Designing a nanobody against an ArsR family transcriptional regulator

The target is an ArsR family transcriptional regulator from Desulfovibrionaceae.

Target sequence: MAEKKGFDPDKLRTLIENGKTFSEIKDELDIAPATLKSHLLKLIQLDGKVYEIPEMGTRSFNPKVTKNGLKLSKQKVDALGFTEGKQVKIEKIADGEIKITQLD

Starting nanobody, numbered sequentially like the target: EVQLVESGGGLVQPGGSLRLSCAASGRTFSVRFMGWYRQAPGKGRELVAGILTRSGMTGYADSVKGRFTISRDNAKNTLYLQMNSLRPEDTAVYYCAFLDESSGGYVGDPGNYWGQGTLVTVSS

Predicted structure:
């Protein structure tokens, strides 16, 4: 098995717990993106718990309101558990705060 | 409570393909990680593929990378594992399991995290 900067679970865990982004962790560990994903899977298995890295796999940053409105990417919509083709209900909770619920 | 049922296993020749399904019943929106695991006779359980539900990111064990593809279908509340280019060393009982961030561990009752699984045998 070729070594790609050995798996360091303690360092990876610490970087994740300190809120580092995928790019920051990748650069600090000096590993390829695919290697970081593999190491994350190893860490999840090792600890038996979920770890999530900001900006991993999808745009993790918050969308901006633009002149074209507020858009959620398909990847984010899928990750939030909404189903393509289903209608949603939008309810205002407060200024700047809404609730979106999938219908049927 | 979330209940998980694996299916799609069987006997296949080397180089063949199988698609495993994990049907979930119950509320899954608090689930943060969905994984496929396998256990060969006399060996420990190995996580082979997973999805982080918030980001949608997938990851694979090195032993299956490029051959296995994990996916989910939210409309059917089902997790899939497409297994291509199967090898004899892929022979195992395959299980799905979910991790819930709020519980800090596997979804399910203690002692019942793992079901019967689905047997995949790769043999000529």
């Amino acid at each position: 098995m070729a070594e790609k900067k050995g798996f360091d679970p303690d360092k990876l865990r610490t970087l994740i717990e300190n809120g580092k982004t995928f790019s920051e962790i990748k650069d600090e560990l000096d590993i390829a993106p695919a290697t970081l994903k593999s190491h994350l899977l190893k860490l999840i298995q090792l600890d038996g718990k979920v770890y999530e890295i900001p900006e991993m796999g999808t745009r993790s940053f918050n969308p901006k309101v633009t002149k074209n409105g507020l858009k959620l990417s398909k990847q984010k919509v899928d990750a939030l558990g909404f189903t393509e083709g289903k209608q949603v209900k939008i309810e205002k909770i407060a200024d700047g705060e809404i609730k979106i619920t999938q219908l049927d | 409570e979330v209940q998980l049922v694996e299916s799609g296993g069987g006997l296949v020749q080397p180089g063949g393909s199988l698609r495993l399904s994990c049907a979930a019943s119950g509320r899954t929106f608090s689930v943060r990680f969905m994984g496929w695991y396998r256990q060969a006779p006399g060996k420990g359980r190995e996580l082979v593929a997973g999805i982080l539900t918030r980001s949608g990111m997938t990851g694979y064990a090195d032993s299956v990378k490029g051959r296995f593809t994990i996916s989910r279908d939210n409309a059917k509340n089902t997790l899939y594992l497409q297994m291509n280019s199967l090898r004899p060393e892929d022979t195992a009982v395959y299980y799905c399991a979910f991790l819930d961030e709020s519980s800090g561990g596997y979804v399910g009752d203690p002692g019942n995290y793992w079901g019967q699984g689905t047997l995949v045998t790769v043999s000529s």

All structures and binding changes here are computed predictions, not measurements.

Trial 1. The variant with R32W in CDR1 and L99E in CDR3 is predicted to bind far more weakly than the starting design. Both original residues lie against target V50, and L99 also meets target K49. The variant cannot be placed reliably. A carboxylate beside valine or an oversized ring could be responsible, and neither substitution is kept.

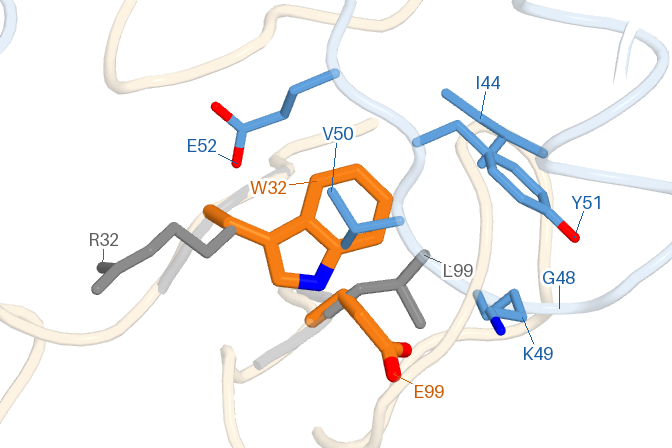
R32W and L99E laid onto the earlier pose near target K49 and V50, with old side chains gray, new ones orange and target residues blue. In every panel, a dashed line is a polar contact in that particular model; the text follows the consensus of the predictions, so the two can differ.

Trial 2. For L52R with T53W in CDR2, the predicted binding outlook is strongly negative. Binder L52 rests on target M56, while binder T53 has no stable partner. No dependable pose emerges, perhaps because charge and bulk disturb a nonpolar contact. Both substitutions are dropped.

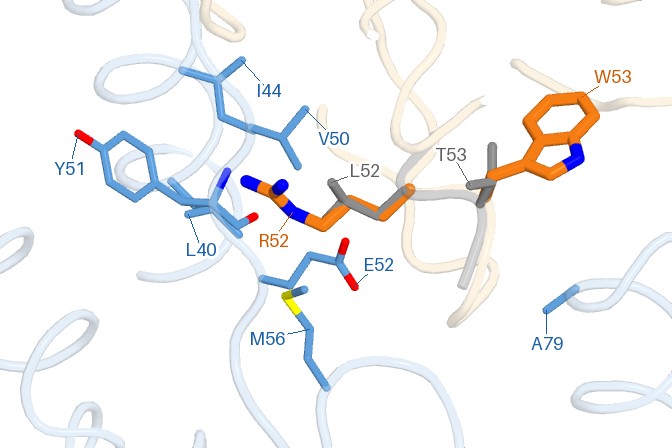
L52R and T53W laid onto the earlier pose near target E52 and M56.

Trial 3. With E101S and N112S in CDR3, the binder is expected to bind about as well as the running best. Binder E101 sits near the like charge of target E52, and serine removes that pairing. Position 112 has no lasting contact in either form. Contacts are both gained and lost elsewhere, which may mask any relief, and the starting design stays.

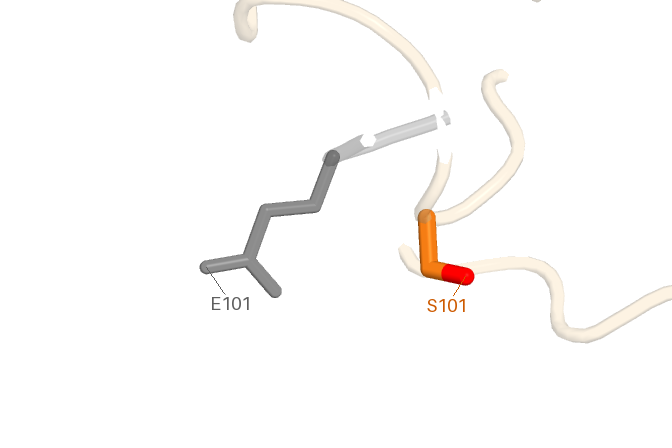
E101S, with the old binder laid onto the new pose and no target residue close enough to draw.

Trial 4. Following R32S and F33L in CDR1, predicted binding is about unchanged. Serine only grazes target V50, on which R32 rests. Leucine reaches V50 but gives up the contacts of F33 with target L41 and I44. Binder L47 picks up I44, so nonpolar coverage seems mostly rearranged. The pair is not retained.

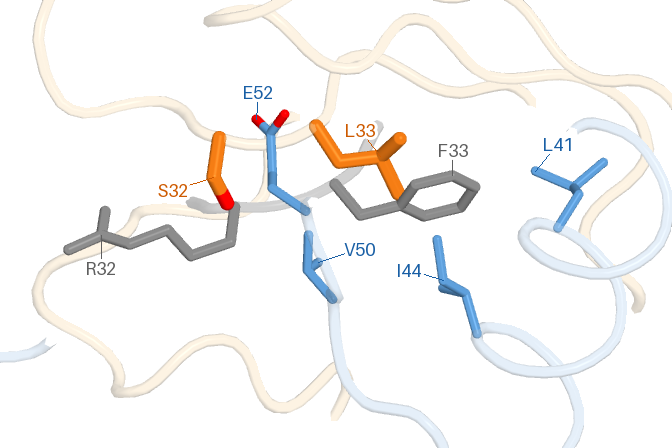
R32S and F33L near target L41, I44, V50 and E52.

Trial 5. The variant carrying S55N in CDR2 and G104P in CDR3 has modelled binding on par with the running best. Position 55 skims the target as either residue, and proline loses the glycine's faint contact with target G48 and K49. Neither gains a firm partner, and neither is kept.

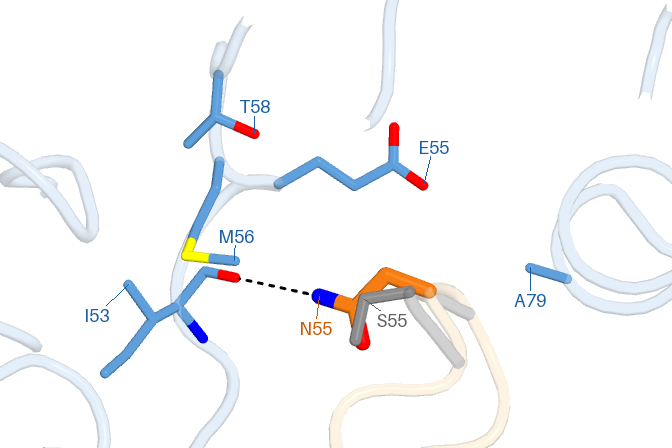
S55N near target I53, E55, M56 and A79.

Trial 6. For S55N with L99T in CDR3, the predicted outlook is neutral. The pose shifts, and binder N55 hydrogen-bonds to the backbone of target I53. The smaller threonine holds target V50 but loses K49, while binder G105 and V107 pair backbone to backbone with target V50 and G48. Gains and losses may cancel, and the starting design remains.

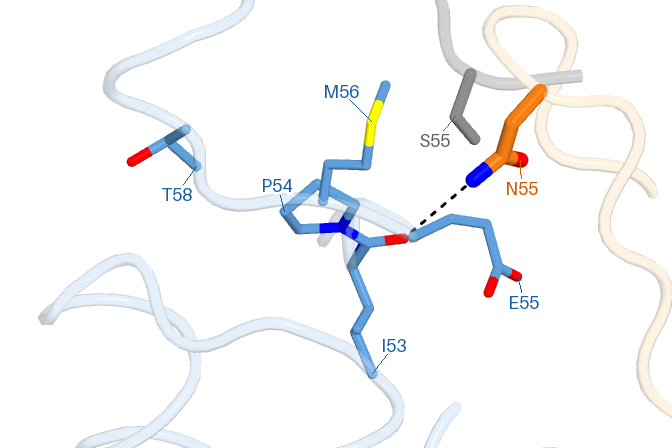
S55N near target I53, P54 and E55.

Trial 7. With F33R in CDR1 and G59D in CDR2, the binder is expected to bind much worse. Binder F33 covers target L41 and I44, and G59 brushes L41. The variant has no reliable pose. Burying charges against this aliphatic helix surface is plausibly costly, though the blame cannot be divided. Both are discarded.

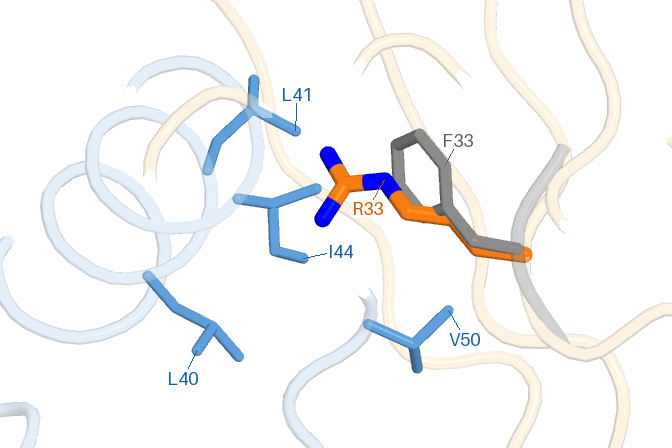
F33R laid onto the earlier pose near target L40, L41, I44 and V50.

Trial 8. Following S55N and G59L in CDR2, the binder is predicted to bind more tightly. Where glycine only brushes target L41, leucine nestles against target K37, L40 and L41, a surface suited to a nonpolar side chain. Position 55 goes from glancing contacts to a hydrogen bond with target K76 involving backbone. Neither substitution is tested alone, so the gain belongs to the pair, which enters the running best.

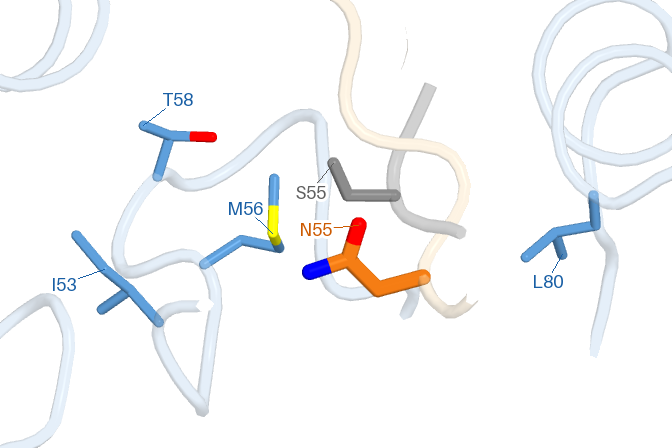
S55N near target I53, M56, T58 and L80.

Trial 9. The G56D variant, altered in CDR2, has stronger predicted binding than the running best. The glycine lightly touches target A79 and L80, whereas the aspartate has no consistent partner. Binder R54 gains a contact with target F61, so the effect may be indirect, but the contacts leave the cause open. G56D is carried forward.

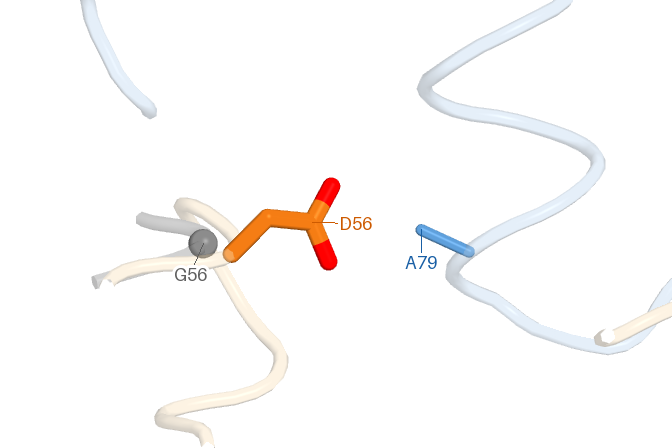
G56D near target A79, with the old binder laid onto the new pose.

Trial 10. For R54V in CDR2 with Y106H in CDR3, the predicted outlook is neutral. Binder R54 forms a salt bridge with target E52 and leans on target F61. Valine loses the bridge but fits against target E52, F61 and N62, which may compensate. Histidine loses a marginal contact with target G48. The running best is unchanged.

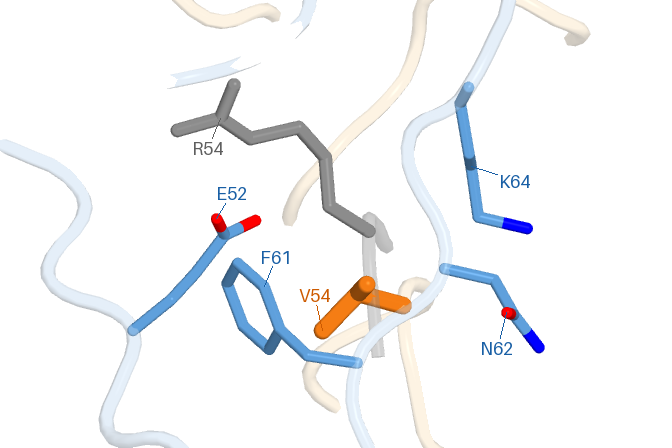
R54V near target E52, F61 and N62.

Trial 11. With R54P and D56F in CDR2, the binder is expected to bind worse. Proline keeps neither of the arginine's partners, target E52 and F61, and position 56 still has none. The pose shifts, and binder F33 leaves target L41 and I44, although CDR3 gains backbone bonds. Proline may distort the loop, but its effect is not isolated. Neither substitution is kept.

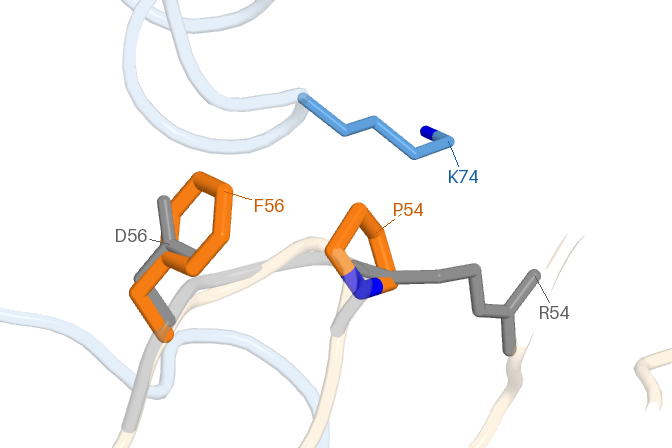
R54P and D56F near target K74, with the old binder laid onto the new pose.

Trial 12. Following F33Y in CDR1 and G50K in CDR2, predicted binding is far weaker. Binder F33 contacts target L41, I44 and V50, and binder G50 lies just beside L41. No trustworthy pose is found. A hydroxyl or a long charged chain may fit poorly in this nonpolar space, and both are dropped.

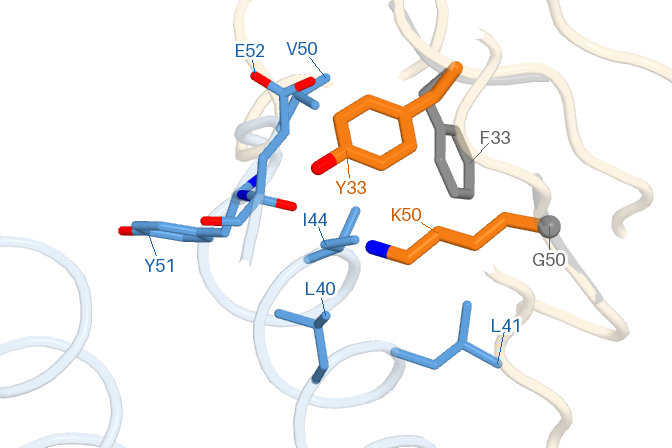
F33Y and G50K laid onto the earlier pose near target L41, I44 and V50.

Trial 13. The R54L variant, altered in CDR2, has weaker modelled binding than the running best. Leucine still touches target E52 and F61 but cannot form the salt bridge. Charge is probably only part of the explanation, since the valine variant also lacks the bridge and holds level. Shape, or its accompanying Y106H, may matter. R54 stays.

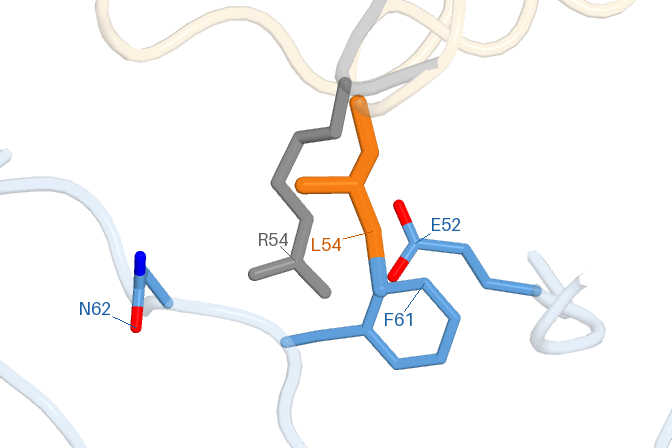
R54L near target E52, F61 and N62, with the old binder laid onto the new pose.

Trial 14. For F33W in CDR1 with T58I in CDR2, the predicted outlook is positive. Tryptophan keeps target I44 and V50 while releasing L41, and position 58 only grazes target K37 as either residue. Binder Y106 gains target K49, and binder M57 loses K37. A broader ring plausibly suits the nonpolar patch, but the substitutions are not separated. Both join the running best.

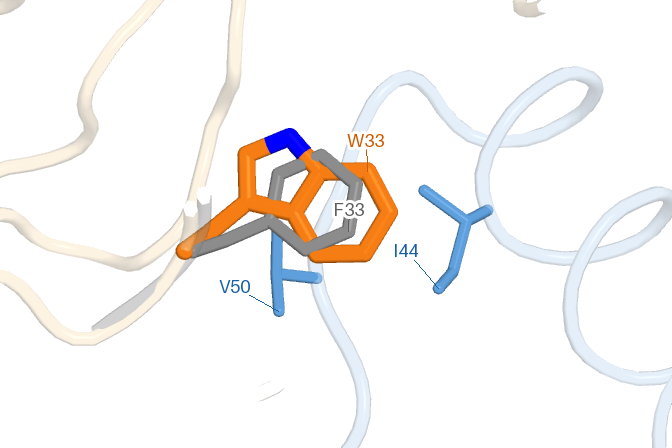
F33W near target I44 and V50, with the old binder laid onto the new pose.

Trial 15. With R54N in CDR2 and G108S in CDR3, the binder is expected to bind much worse. The short, neutral asparagine loses the bridge to target E52 and the contact with F61, merely skimming target E52 and M56. The pose moves, and binder L52 and M57 lose target E52 and E55. Position 108 has no firm contact either way, though replacing glycine could strain its loop. Neither is retained.

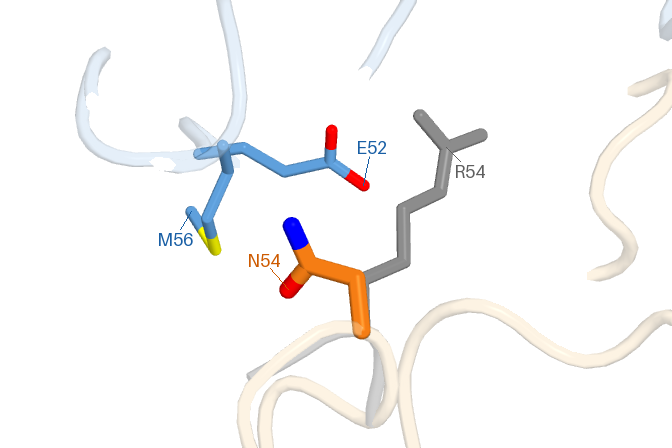
R54N near target E52 and M56, with the old binder laid onto the new pose.

Trial 16. Following the CDR2 reversions N55S and L59G, predicted binding is far weaker. Serine touches target M56, losing the asparagine's bond to the target I53 backbone and its contact with F61. Glycine vacates the surface of target K37, L40 and L41. The pose shifts, and binder M57 moves onto K37 and L40, while binder L47 loses target I44 and Q45. This supports the value of N55 and L59 together, and both stay.

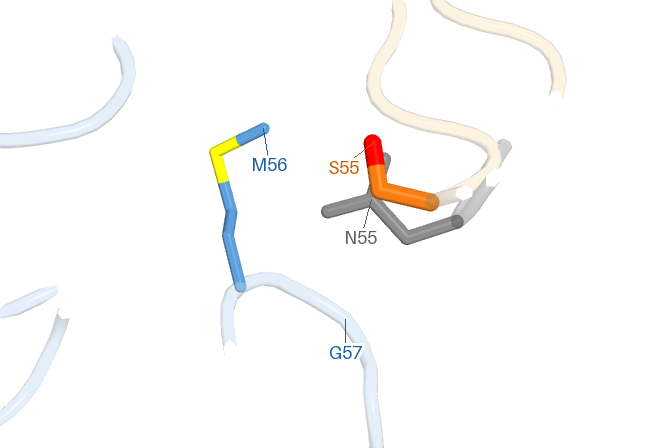
N55S near target M56 and G57, with the old binder laid onto the new pose.

The best design overall comes from trial 14 and carries F33W, S55N, G56D, T58I and G59L. It is predicted to bind far better than the start, with a confidently modelled interface.

Final sequence: EVQLVESGGGLVQPGGSLRLSCAASGRTFSVRWMGWYRQAPGKGRELVAGILTRNDMILYADSVKGRFTISRDNAKNTLYLQMNSLRPEDTAVYYCAFLDESSGGYVGDPGNYWGQGTLVTVSS

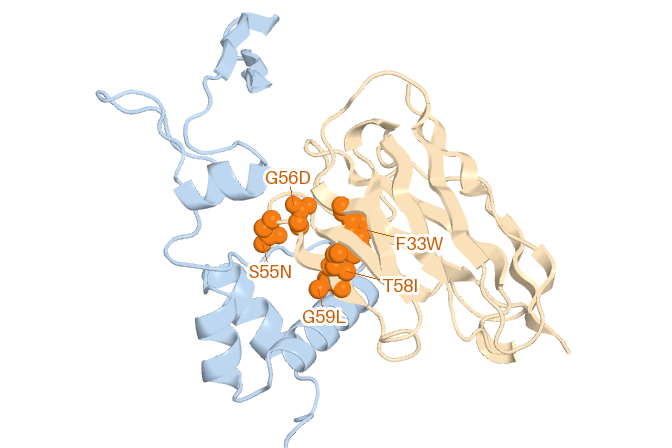
The final complex, with the target pale blue, the binder pale orange and side chains that differ from the start as orange spheres.

The predictions favor nonpolar coverage of target L40, L41, I44 and V50, supplied by binder W33, L47, L59 and L99. Beside target E52 and F61, they favor arginine at binder position 54, with valine tolerated in one pairing. Binder N55 bonds to the target I53 backbone, and D56 is favored for reasons that remain unclear.

Polar contacts complete the modelled interface. Binder R32 pairs with target E52, framework D62 engages target S38 and K42, and framework R45 and L47 hydrogen-bond to target Q45. The backbones of binder G105 and V107 pair with those of target V50 and G48.

The predictions disfavor leucine at binder position 54 and, on evidence from paired substitutions, proline or asparagine there. With the same caveat, they disfavor reverting positions 55 and 59, and placing charge at binder positions 33, 50, 52, 59 or 99, near the target's nonpolar surfaces.